Design review of a minibinder against head decoration protein D

The target is bacteriophage lambda head decoration protein D from Pseudomonas, possibly a single domain of it. The site is mostly a surface of β-strands with adjoining loops, mixing hydrophobic and charged side chains. The binding effects and structures described here were computed, not measured.

Target sequence: MKESHKHCMKAALKEFSKPGKRNFSIPAGDSFTALIDGEPFVATDVRGFHSFGVRIVVGLIDEGSERRYITVAADDYLAAGEYDVTLEGEVTIGYVVENPEGNNEYSAETGCIAMSSAANTEFSGQFNATLVESSPYKAITEACFKVGQTVELS

Starting binder, 92 residues: MSEFLSNSDEQIRKRLARIIEKLREQFAGRDQEEIQEIVEEVENADNLTEGIDAVMKIIQKYLKRLDKRNRAKRKRAIIWLALLMIMKERLD

Structure prediction before any mutation:
């Protein structure tokens, strides 16, 4: 188990736990936190899926007028380990912003992911990624995620 | 009657339309007539759950026919399935 993974989870939780704000609970052990261009992303819901040979985790923030998702998709034959994030490779990452004016999807062009678990009963890891140049957001950094169950989408 | 569409319902309908548009871009060629039939089903759906189910079914059909070597297209389509499932579950 890598020290940076534990440190990232601890730091993210500490940074976003402010007095006077109530976060909706995430299922015990599930989480998805990151920085989007340095701004906190703390998922209010985390969902895992397994479909057509791909394992997926989605971190969601739903703030009424706007929904934001970070998506991680990994080929299901990948074991725990380190992988490049690319537009068309074995691991892809995206950022989705939905609001009344539209639905915008931004792909990560480059990045690195360290998957600490890659199974249907737990999918977890850490990553950094740089989004495509056309994106108004440049980078997802200090990302940490864990989901304990994946639902098959046949 | 149908005058009571909420802002949330309109946003979901726009998301479905956007996904259908992207499906046409990603899977141009085969099944274009079938995609058009699904577009009409979504536009005429009595409720959003039926619309979401229709789009999910066509995505699943394309995934079954898609060459597995097309990693990017497969992952994009599977992400759309996941997001649609999330939308469907949150309608309740």

At the start, binder helix 4 lay across the strands, with further contacts from helices 1 and 3. Each design was compared with the best so far, called the working design. Residues below are the binder's unless marked as the target's.

Design 1. Ala82→Tyr + Leu83→Thr, in helix 4, was predicted to bind far worse. Tyr82 kept alanine's contact with target Phe49, reached target Ile56 and Leu153, and hydrogen-bonded to target Ser51. Thr83, like leucine, met target Tyr69. However, Ile78 and Ile79 each lost a contact. The bulky ring may have crowded the helix, or threonine may have covered the surface poorly; neither was tested alone.

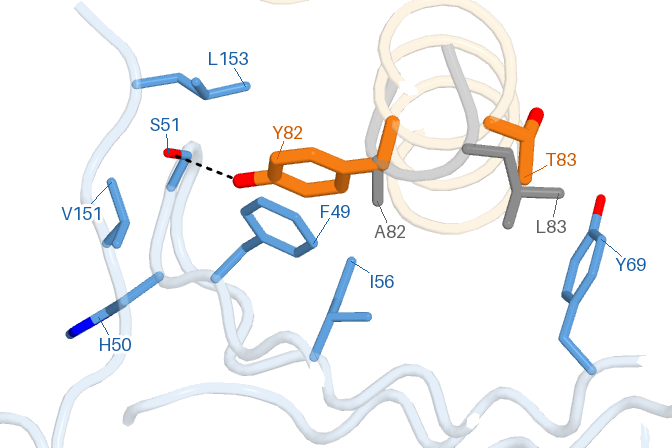
Ala82→Tyr + Leu83→Thr near target Phe49, Ser51 and Tyr69, with old side chains gray, new ones orange and target residues blue. These views use one predicted model apiece and draw its polar contacts as dashes; the discussion ignores those that don't recur across predictions.

Design 2. With Ile78→Ala + Glu89→Asp, both in helix 4, predicted binding was essentially unchanged. Isoleucine had rested against target Ser51, Phe52, Val54 and Ile56, whereas alanine reached only Val54. Arg74 gained packing against target Phe52 and Val54, perhaps compensating. The shorter Asp89 preserved the salt bridge to target Arg47. The starting binder remained the working design.

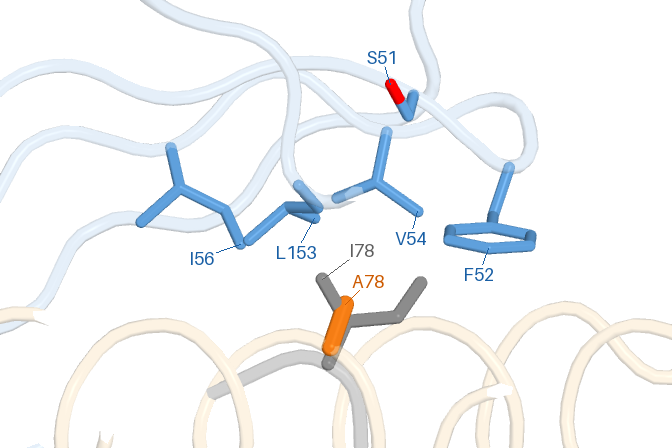
Ile78→Ala beside target Ser51, Phe52, Val54 and Ile56.

Design 3. Lys14→Leu + Leu83→Phe was predicted to bind better. In helix 1, Lys14 had only grazed target Pro100, and leucine made no lasting contact. In helix 4, Phe83 extended leucine's contact with target Tyr69 to target Thr71 and Val96, plausibly because a broad ring covers this strand surface more fully. Arg18 and Lys22 also gained hydrogen bonds to the target backbone. The credit could not be divided, and both changes entered the working design.

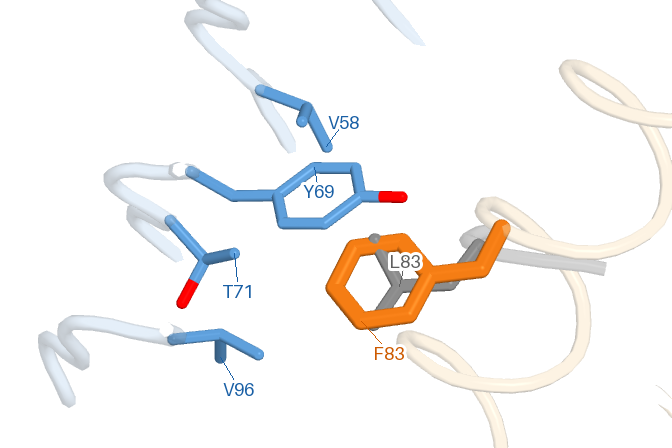
Leu83→Phe among target Val58, Tyr69, Thr71 and Val96.

Design 4. Lys64→Arg, in helix 3, made no appreciable difference to predicted binding. Both long, positive side chains lay against target Phe52, which apparently accepted either. The change was not kept.

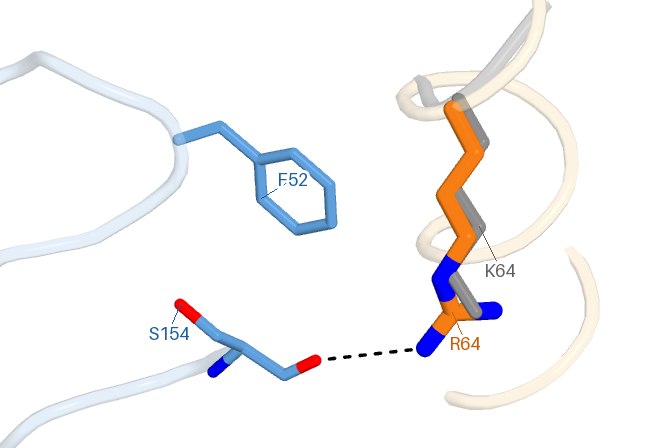
Lys64→Arg near target Phe52 and Ser154.

Design 5. Met85→Gln, in helix 4, was predicted to stabilize the complex. Glutamine touched the same target residues as methionine, Phe49 and Leu153, so its own contacts did not explain the gain. Elsewhere, Arg18 gained a hydrogen bond to target Asn103, and Gln60 to the backbone of target Ser154. A polar side chain of similar length may suit this spot near the target's C-terminus. This became the working design.

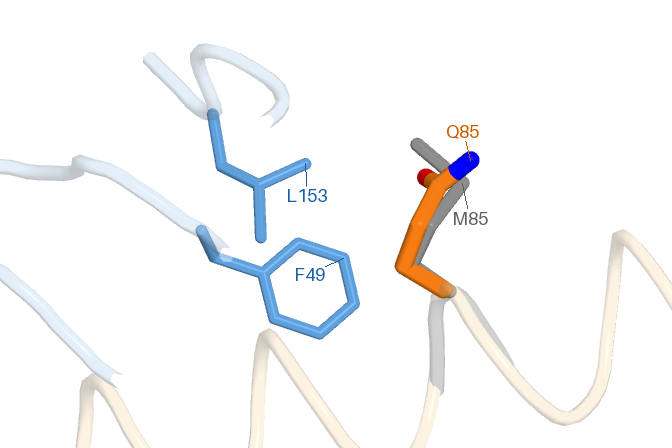
Met85→Gln beside target Phe49 and Leu153.

Design 6. Glu89→Ile left predicted binding about the same. The salt bridge to target Arg47 gave way to packing against that arginine, suggesting that a negative charge was dispensable here. Glu89 was retained.

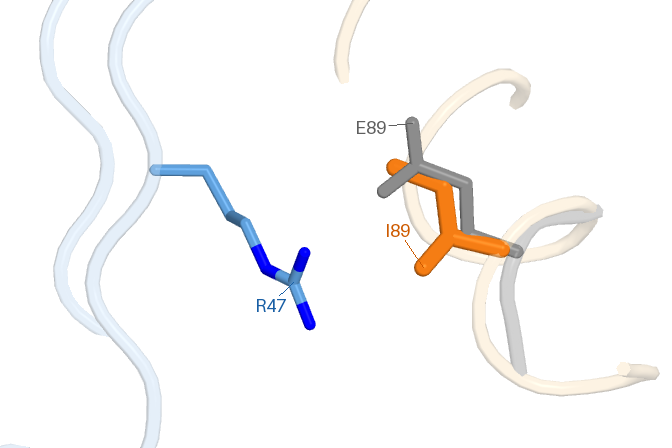
Glu89→Ile next to target Arg47.

Design 7. Arg15→Phe + Ile78→Ala was predicted to bind far more weakly. In helix 1, Arg15 had formed a salt bridge with target Glu98 and a hydrogen bond with target Tyr69, while lying against target Arg67 despite their like charges. Phenylalanine could make neither polar bond and only brushed target Asn103. Ala78 again kept only target Val54, so both helices gave up contacts. The pair was dropped.

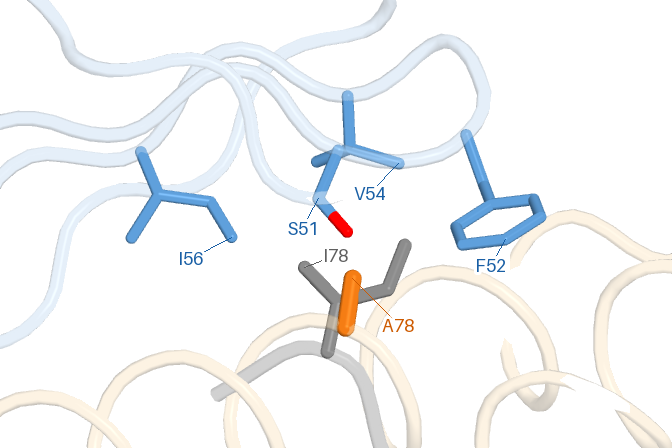
Ile78→Ala with target Ser51, Phe52, Val54 and Ile56.

Design 8. Arg15→Phe alone was predicted to bind worse. The ring settled against target Asn103, which apparently did not make up for arginine's polar bonds, and Leu5 lost contact with target Asp62, Glu63 and Arg67. The loss was smaller than in design 7, suggesting that Ile78 did matter once Arg15 was gone.

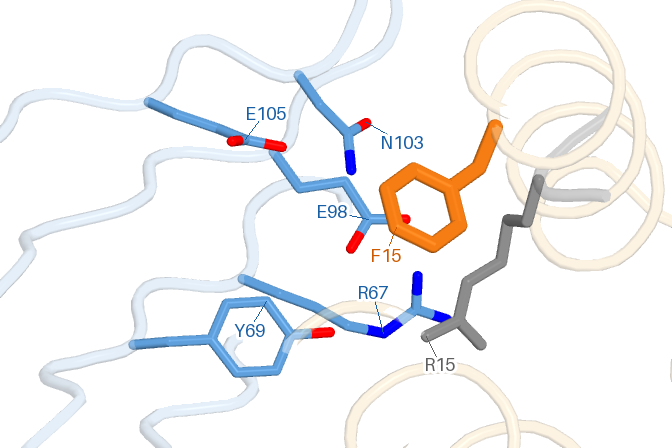
Arg15→Phe near target Arg67, Tyr69, Glu98 and Asn103.

Design 9. Predicted binding was reduced by Gln11→Met in helix 1. Glutamine had no stable contact, while methionine packed against target Glu98, Asn99 and Pro100. Phe4, in the binder's N-terminal loop, lost exactly those partners, so methionine may have displaced it instead of adding to the interface.

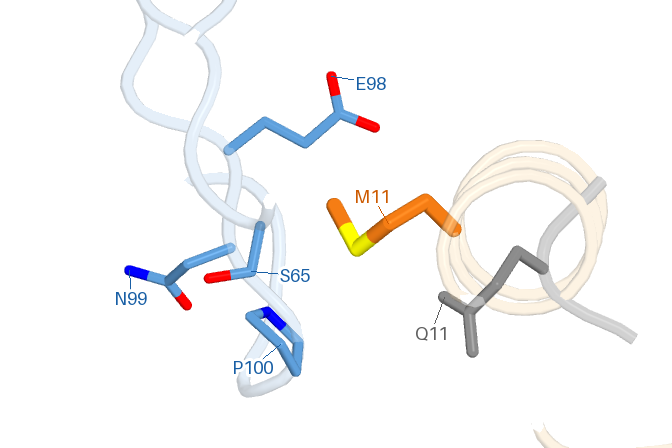
Gln11→Met beside target Glu98, Asn99 and Pro100.

Design 10. Arg15→Phe + Arg18→Asn was predicted to destabilize the complex greatly. Arg18 had reached from helix 1 to hydrogen-bond with target Asn103 and the backbone of target Asn99 and Pro100. Asparagine, probably too short, made no lasting contact, and Phe15 only grazed target Asn103. The binder shifted and Phe4 lost contacts. The drop exceeded that for Arg15→Phe alone, pointing to a role for Arg18.

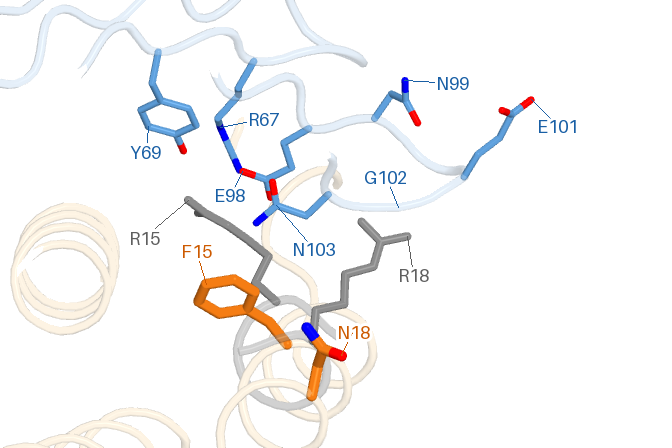
Arg15→Phe + Arg18→Asn near target Tyr69, Glu98, Asn99 and Asn103.

Design 11. Lys75→Val, in helix 4, was predicted to bind more weakly. Lysine had run along target Val54, Ala73, Ala74 and Thr92, forming a salt bridge with target Asp75 and hydrogen bonds to the backbone of target Gly89 and Glu90. Valine, short and uncharged, made only glancing contact. Arg71 took over those backbone bonds, apparently without making good the loss.

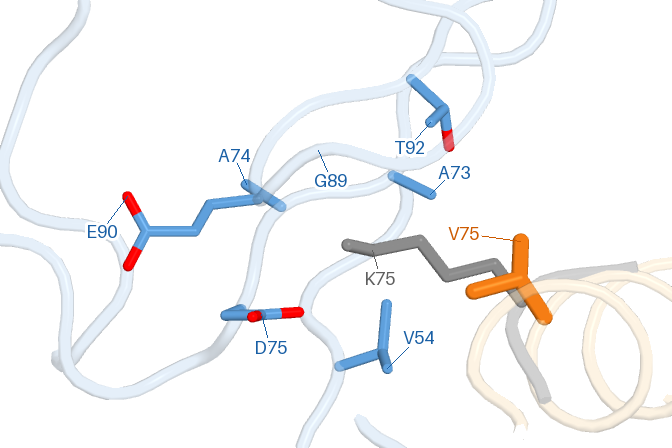
Lys75→Val among target Val54, Ala73, Asp75 and Thr92.

Design 12. Asp92→Gln, at the binder's C-terminus, reduced predicted binding. Neither residue held a contact with the target. Phe4 and Leu5 lost contacts at the other end of the chain, but nothing local explained the result.

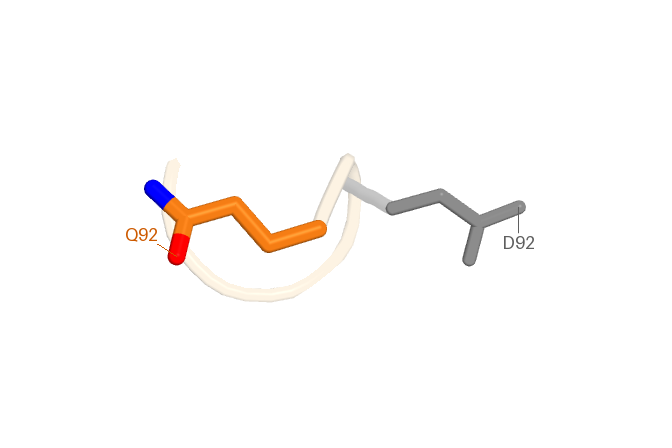
Asp92→Gln, with no target residue close enough to be drawn.

Design 13. Lys75→Ala + Ile79→Leu was predicted to bind much worse. Alanine lost all of lysine's polar bonds and scarcely reached target Thr92. Leu79 kept isoleucine's contact with target Thr71 and added target Ile56. Given design 11, losing lysine was the likelier cause, although leucine's share was not isolated.

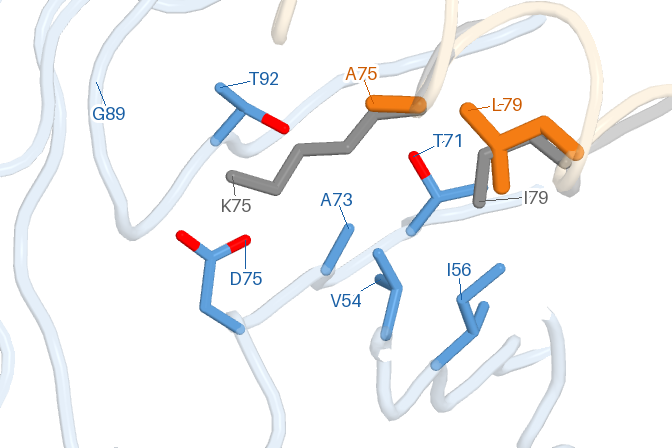
Lys75→Ala + Ile79→Leu near target Ile56, Thr71, Asp75 and Thr92.

Design 14. With Glu10→Arg, in helix 1, predicted binding was sharply reduced. Neither side chain engaged the target, yet Phe4 came away from target Glu98, Asn99 and Pro100. Charge reversal may have disturbed the binder's N-terminal region, but the contacts did not establish a cause.

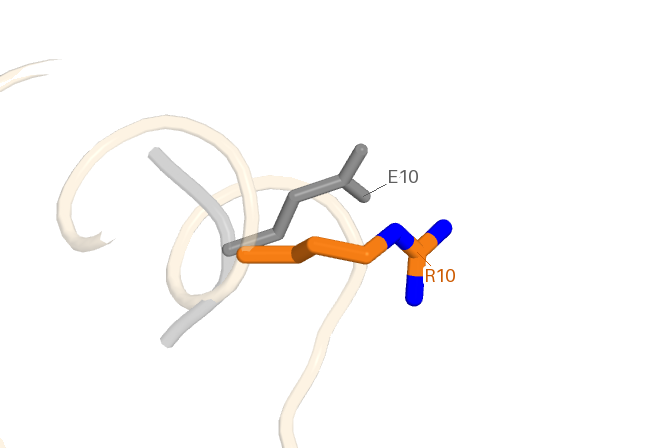
Glu10→Arg, with no target residue within drawing range.

Design 15. Phe4→Asn + Arg15→Phe was predicted to bind worse. The small, polar Asn4 lost the ring's packing on target Glu98, Asn99 and Pro100, and Phe15 again traded arginine's bonds for contact with target Asn103. The outcome resembled Arg15→Phe alone, leaving Phe4's own contribution uncertain.

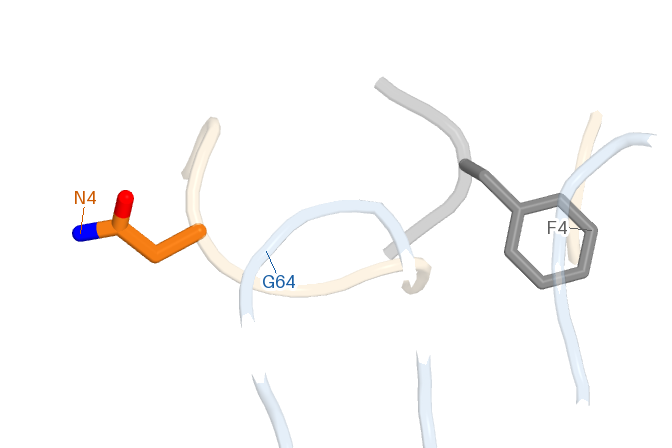
Phe4→Asn near target Gly64, with the old binder laid onto the new pose.

Design 16. Arg18→Gln was predicted to destabilize the complex. Glutamine kept the hydrogen bond to target Asn103 but lost those to the backbone of target Asn99 and Pro100, and Phe4 again lost its packing. As in design 10, a shorter, neutral side chain seemed unable to span this target loop.

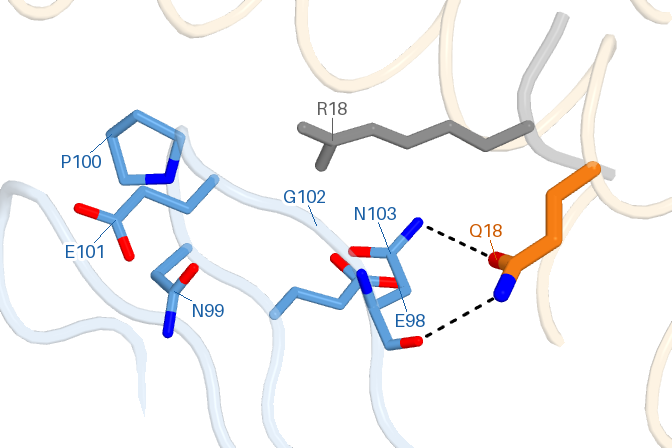
Arg18→Gln along the target stretch from Glu98 to Asn103.

Design 17. Asn7→Ile + Lys61→Asp was predicted to bind far more weakly. Neither original residue had a stable target contact. Ile7, in the N-terminal loop, just brushed target Arg67, while Asp61, in helix 3, stayed clear. Phe4's contacts disappeared again, but the size of the loss went unexplained.

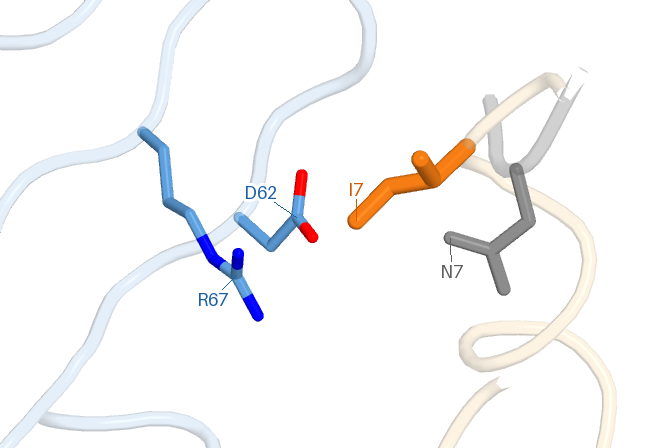
Asn7→Ile near target Asp62 and Arg67, with the old binder laid onto the new pose.

Design 18. Predicted binding was reduced with Gln11→Met + Met56→Arg. Position 56, in helix 3, stayed off the target with either side chain. Met11 gained packing on target Ser65, Glu66, Arg67, Glu98 and Asn99, while Phe4 lost its hold. As in design 9, methionine's new contacts may have come at Phe4's expense.

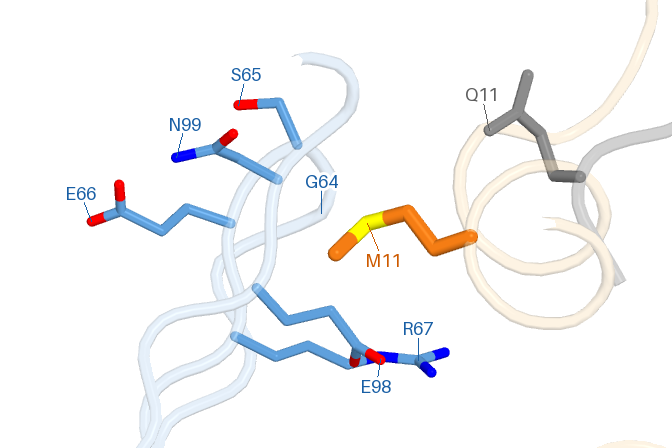
Gln11→Met near target Ser65, Arg67 and Glu98, with the old binder laid onto the new pose.

Design 5 was the best overall, carrying Lys14→Leu + Leu83→Phe + Met85→Gln. It was predicted to bind more tightly than the starting binder, with a confidently modelled interface.

Final binder: MSEFLSNSDEQIRLRLARIIEKLREQFAGRDQEEIQEIVEEVENADNLTEGIDAVMKIIQKYLKRLDKRNRAKRKRAIIWLAFLQIMKERLD

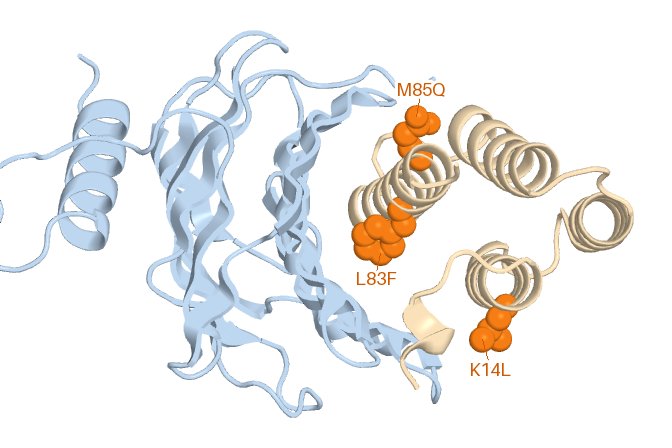
The final complex, with the target pale blue, the binder pale orange and side chains that differ from the start as orange spheres.

The predictions favored long, positive side chains at three binder positions: Lys75 by target Asp75 and nearby backbone, Arg15 by target Glu98 and Tyr69, and Arg18 along target Asn99 to Asn103. Between these sites, helix 4 covered the strands with Ile78, Ile79, Ala82, Phe83 and Ile86. Phenylalanine at 83 was favored together with Leu14, and glutamine was preferred to methionine at 85. Position 64 accepted lysine or arginine, and position 89 did not need a charge.

The predictions argued against shorter or uncharged replacements at 15, 18 and 75, methionine at 11, and Tyr82 paired with Thr83. Trimming Ile78 was tolerated alongside Asp89 but costly alongside Phe15. Even changes off the interface, at 10 and 92, reduced predicted binding, so such positions should not be assumed free to vary.